# Designing an antibody Fv against a putative amidase

Target, a putative amidase (possibly one domain of it): MRPIRKIVIHCADTFHDMGVGADWVRNIHVNENGWRDIGYHYVITRDGEVEKGRDEAIAGAHVRGHNANSIGVCLIGGKARAFNGQHSNPANFTHKQWETLRNLVKQLLLEYPAAKVVGHCDLDSTKSCPSFDVVAWSKDL

Starting Fv, numbered sequentially along each chain: VH: QVQLVESGGGLVKPGGSLRLSCAASGFDFSYYRMTWIRQAPGQGLEWVSYIKYNGSTIYYADSVKGRFTISRDNAKNSLFLQMNSLRVEDTAVYYCARQGDYNAMYVWGQGTTVTVSS VL: DIQMTQSPSSLSASVGDRVTITCRASQSISVDLNWYQQKPGKAPKLLIYAADYLESGVPSRFSGSGSGTDFTLTISSLQPEDFATYYCQQGLDIEGLTFGQGTRLEIK

Predicted starting complex, target first:
């Protein structure tokens, strides 16, 4: 198994009402970006289902310079609809997604006990993904 | 404007078949999970079937499993329900609905009436 | 299946009354409870999702509460247009979504 040092949380940069999943992300990565496969290892749908992406044994394509030693987990959501008003918060994840994220990350930490839990933006200062403070969130795991 | 319009209802004898259609407009149909819900005369709401945005996952209520087939054509912004081996208890108004977060039905059509009678 | 039981099955009330309708799940559904209003001859309309979030355009006199197995829809001051049938619906089990049997609210 490859040595995993990070569990990196992402969002798909989708609106709250887009009920898409791993095959939608895979289509973009493969057919629009020309990649070999989806870049994430896991996708969490709006209903809180875990959908598999790339095999965990294979390095992802989700964060430059950190793919070899990481697991990528992507939440569907993360894009605000409006600047003000309903759905203006880009951290638009459902309570089912929060519950599933907690459970999945805890399971991954059992498998990879040396891993740190971070957000995409913690590794790339040009990104706001996943639109919430993952390090702070992870302190309650 | 966001709209769902059902069609294809009618009178049919027990054992017969009908195909319901639902035309979507005013939104990108291919991003949304869709559901059929029915309501028998004077009765409450009953979930019938579910289809994922890309058609990859489908669920049926036990009462219709094996007899009804849900499908979608995202290029035509259309949802379908093929109903075979119809029974009197399938008599209802059939609604298509756009399903969203918390599995709530955020948009409903006006319904189409199916009557199964000898 | 998760069974949803509404109470009462019907009630009569006057304009201006405070109305409370309850919904009980046969097992915990956390906050995955949605409320709908249906007027005669019309499709249902979503009022409240996830137990207590008001859908866009729904008047603030409507409110929801509860978690686990017991949920409540409240209308704080009944208006003429609120006479309808109300349904709860659990959203936890996507393989078998279920509705309550409905509560018919009639004018007194």
């Amino acid at each position: 198994m490859r040595p995993i040092r990070k569990i990196v949380i992402h969002c798909a940069d989708t609106f709250h009402d887009m009920g898409v999943g791993a095959d939608w992300v895979r289509n973009i990565h493969v057919n629009e970006n020309g990649w070999r496969d989806i870049g994430y290892h896991y996708v969490i749908t709006r209903d809180g289902e875990v959908e598999k992406g790339r095999d965990e044994a294979i390095a992802g394509a989700h964060v430059r310079g950190h793919n070899a030693n990481s697991i990528g987990v992507c939440l569907i959501g993360g894009k605000a609809r409006a600047f003000n008003g309903q759905h203006s918060n880009p951290a638009n994840f459902t309570h089912k997604q929060w519950e599933t994220l907690r459970n999945l990350v805890k399971q991954l930490l059992l498998e990879y006990p040396a891993a740190k839990v971070v957000g995409h933006c913690d590794l790339d200062s040009t990104k706001s993904c996943p639109s919430f403070d993952v390090v702070a969130w992870s302190k309650d795991l | 404007q966001v709209q769902l319009v059902e069609s294809g209802g009618g009178l049919v004898k027990p054992g017969g078949s009908l195909r319901l259609s639902c035309a979507a407009s005013g939104f990108d149909f291919s991003y949304y999970r869709m559901t059929w819900i029915r309501q028998a005369p004077g009765q409450g709401l009953e979930w019938v079937s579910y289809i994922k945005y890309n058609g990859s996952t489908i669920y049926y209520a036990d009462s219709v499993k094996g007899r009804f087939t849900i499908s979608r054509d995202n290029a035509k912004n259309s949802l379908f329900l093929q109903m075979n081996s119809l029974r009197v208890e399938d008599t209802a108004v059939y609604y298509c609905a756009r399903q969203g977060d918390y599995n709530a039905m955020y948009v409903w059509g006006q319904g189409t009436t199916v009557t199964v009678s000898s | 299946d998760i069974q949803m039981t509404q109470s009462p099955s019907s009630l009569s009330a006057s304009v201006g009354d405070r109305v409370t309708i309850t919904c009980r799940a046969s097992q915990s559904i956390s906050v995955d409870l949605n409320w709908y209003q249906q007027k005669p001859g019309k499709a249902p309309k979503l009022l409240i999702y996830a137990a207590d979030y008001l859908e866009s355009g729904v008047p603030s006199r409507f409110s929801g509460s509860g978690s686990g197995t017991d949920f409540t829809l409240t209308i704080s001051s009944l208006q003429p247009e609120d006479f309808a049938t109300y349904y709860c619906q659990q959203g936890l089990d996507i393989e078998g979504l279920t509705f309550g049997q409905g509560t018919r609210l009639e004018i007194k």

All structures and binding outcomes here are computed predictions, with no experimental measurements behind them.

## Mutant 1

Problem: Would I regret ordering VH F29->L, VL V31->K and VL I94->R together?

Solution: No, predicted binding improves, and this mutant becomes the running best. In CDR-L3, VL I94 only grazes target D47, whereas arginine forms salt bridges with target D47 and E49. VH 29 has no lasting target contact either way. VL 31 loses its contact with target H95, which VL Y53 now touches and hydrogen-bonds. Matching the acidic patch plausibly drives the gain, but the substitutions are not separated.

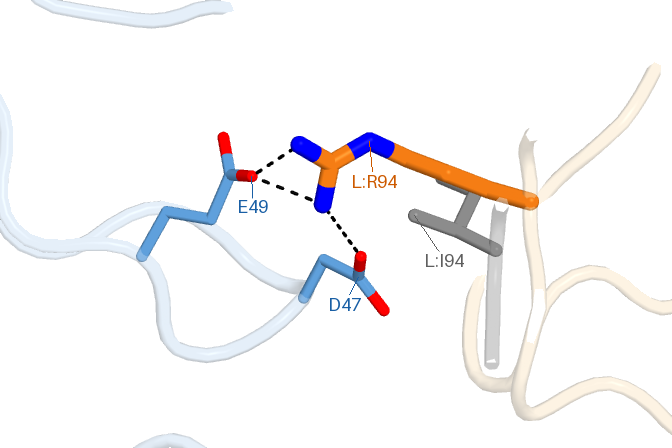
VL I94->R beside target D47 and E49, with the old side chain gray, the new one orange and target residues blue. In every panel, a dashed line is a polar contact in that particular model; the description keeps to bonds found in a majority of the models.

## Mutant 2

Problem: Is VH Y102->R harmful or helpful to the complex?

Solution: Very harmful, the prediction says. In CDR-H3, VH Y102 rests against target T94 and H95 and hydrogen-bonds to the H95 backbone. With arginine, the complex cannot be modelled reliably. A flexible, charged side chain probably cannot replace the ring's broad surface.

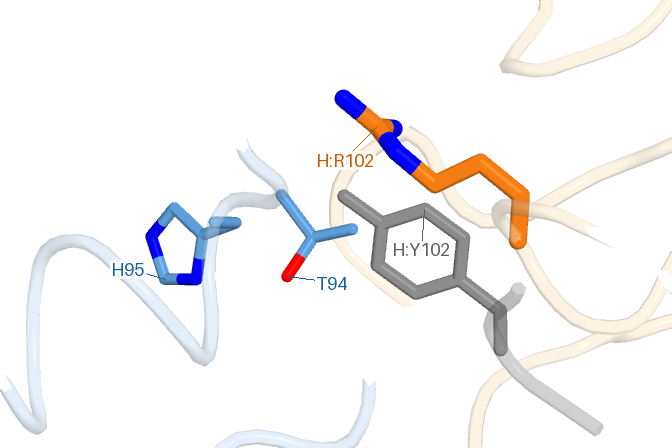
VH Y102->R with target T94 and H95.

## Mutant 3

Problem: In your opinion, does VL Y53->R push affinity up or down?

Solution: Neither; predicted affinity is about level, so the running best stands. The CDR-L2 tyrosine touches and hydrogen-bonds to target H95, while arginine finds no regular partner. These contacts appear dispensable.

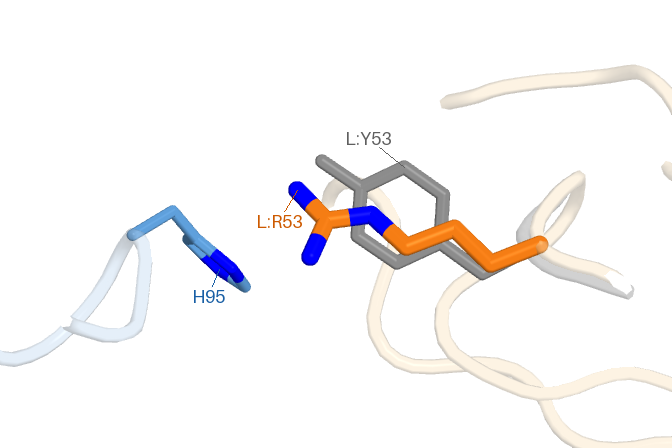
VL Y53->R with target H95.

## Mutant 4

Problem: Could VL D32->V strengthen binding?

Solution: No, predicted binding falls sharply. VL D32, in CDR-L1, forms a salt bridge with target K96, at the start of a helix. Valine leaves no dependable model of the complex. Short and nonpolar, it presumably gives up the charge pair and offers nothing in exchange.

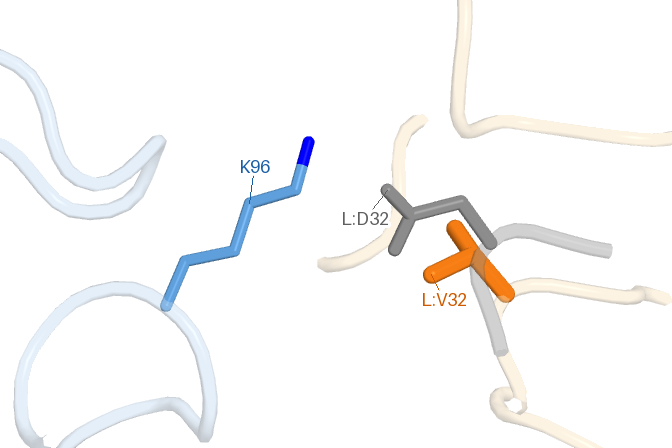
VL D32->V with target K96.

## Mutant 5

Problem: Would I regret ordering VL D32->Y?

Solution: No, predicted binding improves greatly, making this the running best. Tyrosine trades the salt bridge for packing against target K96 and a hydrogen bond to its backbone. Unlike valine, it has a broad ring and a polar tip, which may explain why it can replace the charge.

Other contacts shift too. VH K52 gains a salt bridge with target E49, VH Y102 a further hydrogen bond to target H95, and VH N103 one to target D47. VL Y53 leaves target H95, and VH D101 stops packing against target R46.

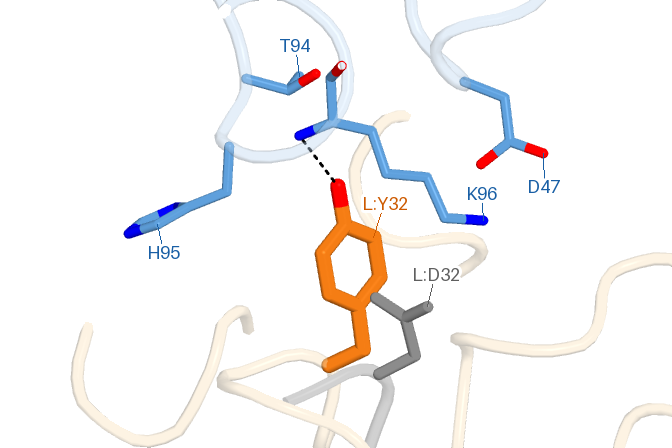
VL D32->Y with target D47, T94, H95 and K96.

## Mutant 6

Problem: Does VL R94->Y harm or help the complex?

Solution: It does considerable predicted harm. Arginine pairs with target D47 and E49, despite lying near the positive target K96. Tyrosine touches D47 and hydrogen-bonds to E49 but carries no charge. VH R33 picks up a salt bridge with target D47, apparently too little compensation. This substitution alone suggests that positive charge matters at VL 94.

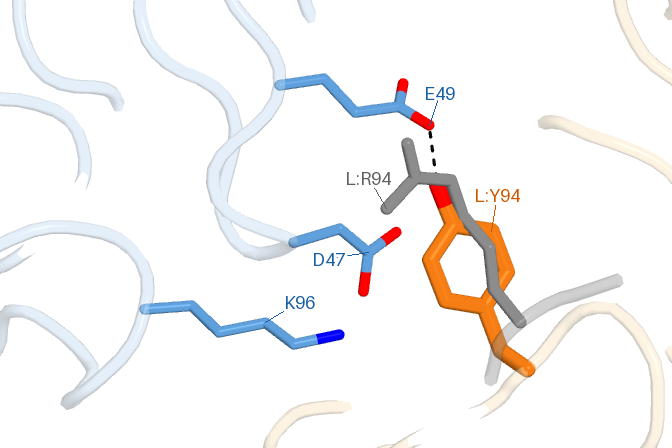
VL R94->Y with target D47, E49 and K96.

## Mutant 7

Problem: Which way would you expect VH Y32->N, VH R33->K and VL E55->R to move affinity?

Solution: Far down, by prediction. In CDR-H1, VH Y32 lies against target D17 and hydrogen-bonds to it, while the shorter asparagine hardly reaches it. VH K33 turns a marginal contact with target D47 into a salt bridge, and VL 55 loses its faint touch on target Q86.

The VH R98 salt bridge with target D17 also goes, as do hydrogen bonds from VH N103 to target D47 and VL Y49 to target Q86. Releasing D17 may be costly, though the blame cannot be divided.

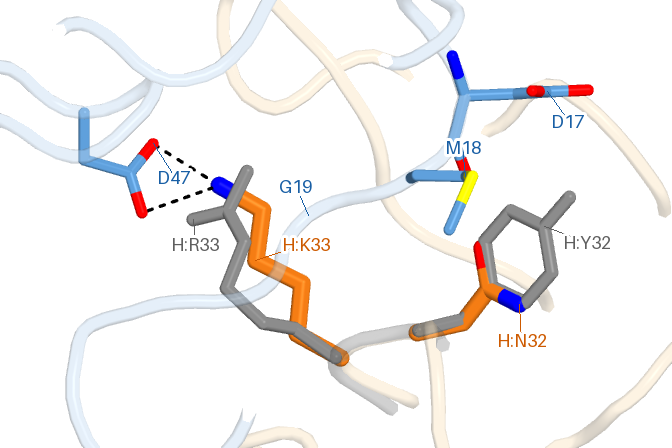
VH Y32->N and VH R33->K with target D17, M18, G19 and D47.

## Mutant 8

Problem: Could VH Y31->F, VL Y32->R and VL R94->W boost binding?

Solution: No, binding is predicted to be much weaker, and no reliable bound structure emerges. VH Y31 ordinarily covers target M18, V20 and W24, which phenylalanine might also manage. The VL substitutions look more disruptive: one puts positive charge where tyrosine meets target K96, and the other removes it from target D47 and E49. Their separate effects remain unknown.

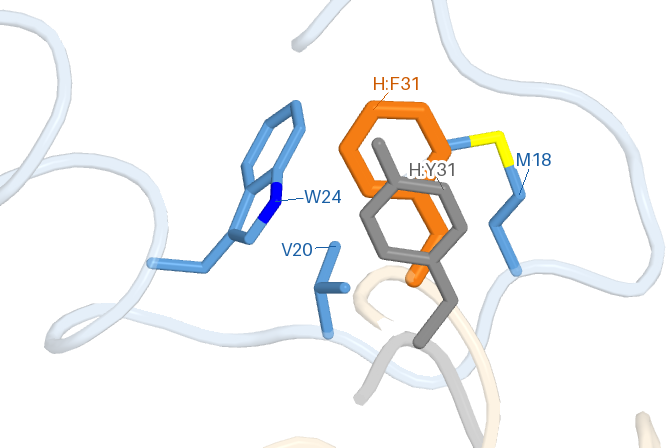
VH Y31->F with target M18, V20 and W24.

## Mutant 9

Problem: Would I regret ordering VH Y32->E, VH N103->D and VL L92->N?

Solution: Probably; predicted binding is far worse, and the Fv's placement becomes uncertain. In the running best, VH Y32 hydrogen-bonds to target D17 and VH N103 to target D47. Both become acids facing acids, so repulsion is a reasonable guess. VL L92 bonds to target K96 through its backbone, which asparagine could in principle preserve.

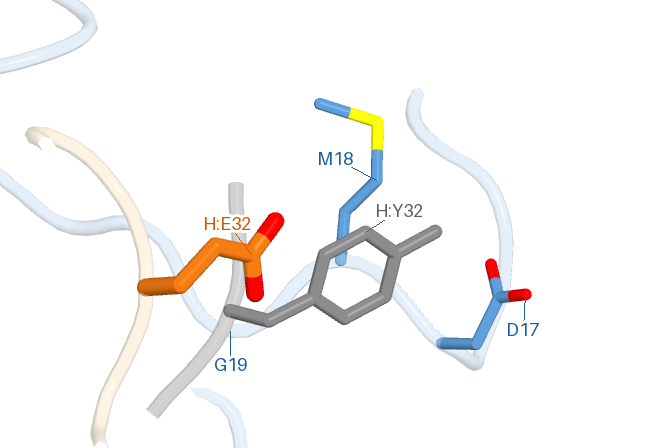
VH Y32->E with target D17, M18 and G19.

## Mutant 10

Problem: Are VH Y31->R, VH Y53->D and VL L92->Y harmful or helpful together?

Solution: Harmful, with a clear drop in predicted binding. VH R31 keeps the backbone hydrogen bond to target G19 and the contact with M18, but loses V20 and W24. In CDR-H2, VH Y53 lies over target V20, G21 and W24 and hydrogen-bonds to the G21 and W24 backbones; aspartate touches only G19.

VL Y92 keeps its backbone bond and adds packing against target K96, and VL R94 settles against target D47. However, VH Y32, VH K52 and VL Y49 lose polar links to target D17, E49 and Q86, respectively. Uncovering the hydrophobic patch probably contributes to the decline.

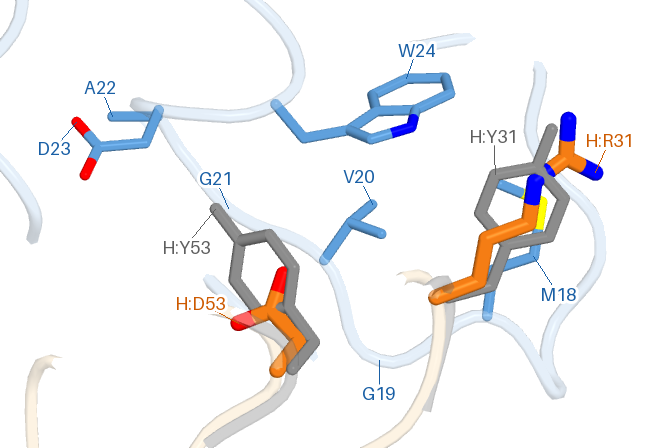
VH Y31->R and VH Y53->D with target residues M18 through W24.

## Mutant 11

Problem: Do you think VH Y32->K, VH Y102->N and VL L92->W push affinity up or down?

Solution: Steeply down in the prediction, with no trustworthy bound arrangement. Lysine might seem a good partner for target D17, but it replaces a ring that both packs and hydrogen-bonds there. Tryptophan adds bulk where the VL 92 backbone meets target K96. Losing the VH Y102 ring from target T94 and H95 could be enough by itself, as mutant 2 suggests.

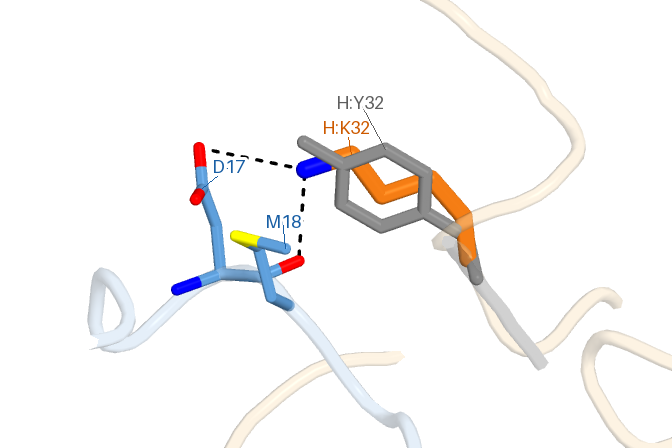
VH Y32->K with target D17 and M18.

## Mutant 12

Problem: Could VL K31->R, VL E55->D and VL S56->D tighten binding?

Solution: No, they likely weaken it, according to the prediction. VL K31 lies against target H95 in the running best, and arginine does likewise. VL 55 still only brushes target Q86. VL D56 hydrogen-bonds to Q86, as serine does through its backbone. Such similar contacts do not explain the loss.

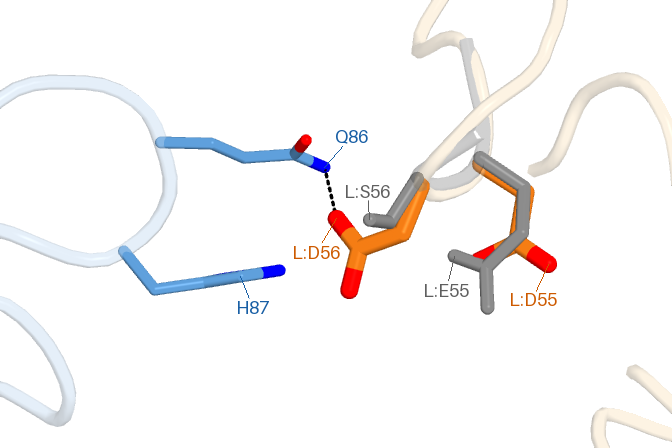
VL S56->D and VL E55->D with target Q86 and H87.

## Mutant 13

Problem: Would I regret ordering VH D101->H?

Solution: Probably, since predicted binding becomes much worse. This CDR-H3 aspartate forms a salt bridge with target R46 and sits against target T94. With histidine, the modelled complex is unreliable. A larger side chain without negative charge seems poorly suited to that arginine.

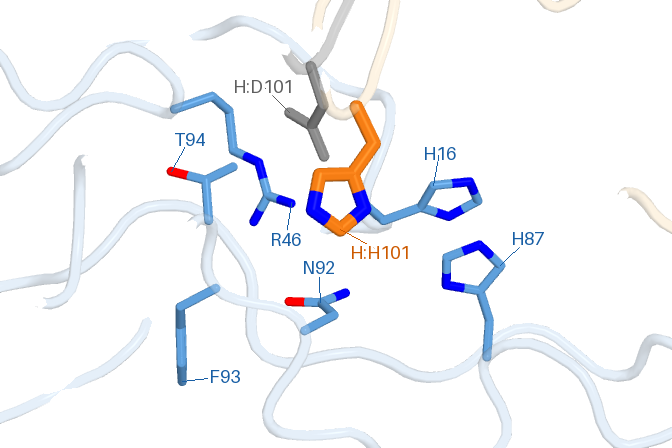
VH D101->H with target H16, R46, H87, N92, F93 and T94.

## Mutant 14

Problem: Is VL Y49->L harmful or helpful?

Solution: It is predicted to be very harmful. This framework tyrosine hydrogen-bonds to target Q86, while leucine has no hydroxyl and merely skims target H87. Hydrogen bonds from VL S56 to target Q86 and VH Y32 to target D17 also disappear. New contacts, VH Y106 with target H16 and VL Y53 with target Q86 and H87, do not make up for this. The tyrosine may help position the wider interface.

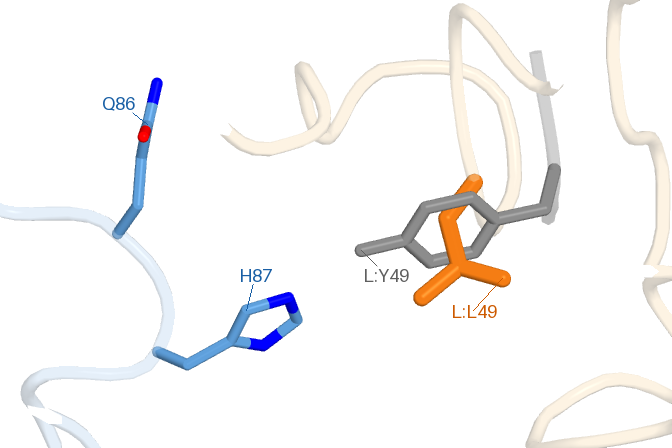
VL Y49->L with target Q86 and H87.

## Mutant 15

Problem: What is your view of VH Y31->R, VH Y53->F and VL L92->A: affinity up or down?

Solution: Predicted affinity goes down a long way. VH R31 again loses target V20 and W24. VH F53 preserves the ring's packing but lacks the hydroxyl for bonding to the target G21 and W24 backbones. VL A92 retains its backbone bond to target K96, while VL S56 loses its bond to target Q86. The hydroxyl may matter, but the contacts do not explain why this mutant fares worse than mutant 10.

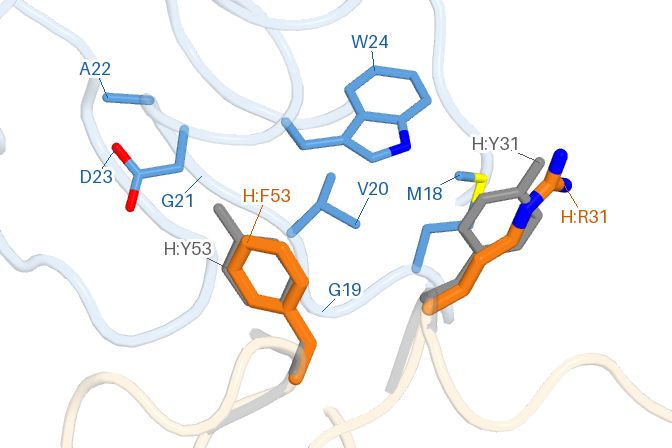
VH Y53->F and VH Y31->R with target residues M18 through W24.

## Mutant 16

Problem: Could VH N103->G, VL Y32->D and VL R94->S improve binding?

Solution: No, predicted binding drops heavily. Glycine loses the hydrogen bond to target D47, and serine abandons target D47 and E49. VL D32 restores the salt bridge with target K96 and hydrogen-bonds to target H95, though VH Y102 loses a bond to H95. VH R33 now pairs with target D47, and VH D101 packs against target R46. The decline fits mutants 5 and 6, which favor tyrosine at VL 32 and arginine at VL 94.

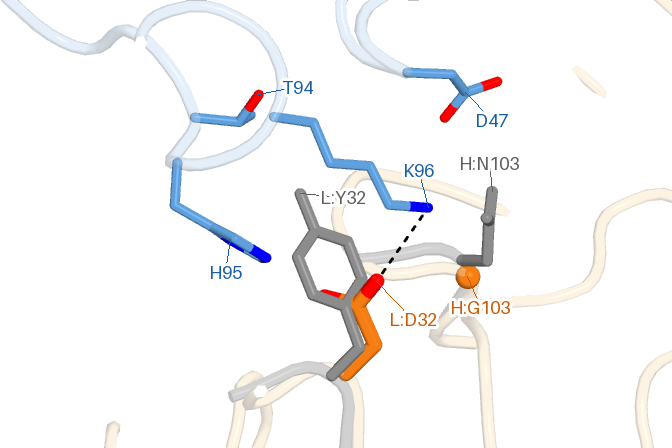
VL Y32->D and VH N103->G with target D47, T94, H95 and K96.

## What the target wants from a binder

The best design overall is mutant 5, carrying VH F29->L, VL V31->K, VL D32->Y and VL I94->R. Its interface is modelled with confidence, and its predicted binding is far better than the start's.

Final sequence: VH: QVQLVESGGGLVKPGGSLRLSCAASGFDLSYYRMTWIRQAPGQGLEWVSYIKYNGSTIYYADSVKGRFTISRDNAKNSLFLQMNSLRVEDTAVYYCARQGDYNAMYVWGQGTTVTVSS VL: DIQMTQSPSSLSASVGDRVTITCRASQSISKYLNWYQQKPGKAPKLLIYAADYLESGVPSRFSGSGSGTDFTLTISSLQPEDFATYYCQQGLDREGLTFGQGTRLEIK

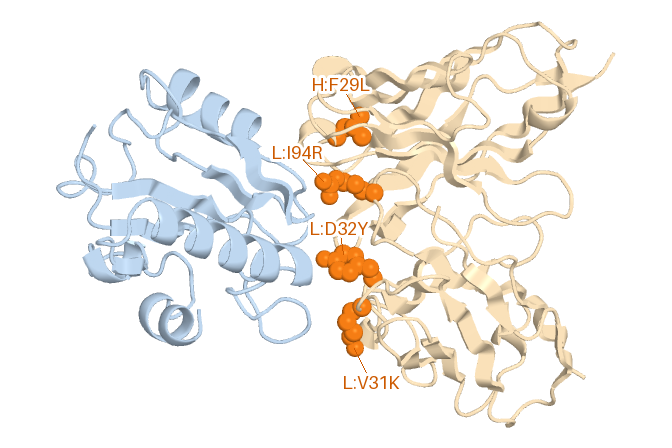
The whole final complex, with the target pale blue, the binder pale orange and side chains that differ from the start as orange spheres.

The predictions favor tyrosines that combine packing with hydrogen bonding: VH Y102 at target T94 and H95, and VL Y32 at target K96. They also favor keeping framework VL Y49 for target Q86. Matched charges matter too, with VL R94 facing target D47 and E49, and VH D101 facing target R46. Single substitutions support each of these choices.

Evidence from combined substitutions, which is less certain, favors VH Y31 and Y53 over the target's V20 and W24 patch, VH Y32 at target D17, and neutral, polar VH N103 at target D47. The VH K52 salt bridges with target E49 and E51, and the VH R98 bridge with target D17, are part of the model but are not tested directly. VL 53 appears tolerant of change.

The predictions argue against replacing the central tyrosines with small or charged residues, removing the charge at VL 94 or VH 101, and placing acids opposite target D17 or D47. They do not reward every salt bridge: at target K96, a tyrosine that packs and reaches the backbone is favored over the oppositely charged aspartate.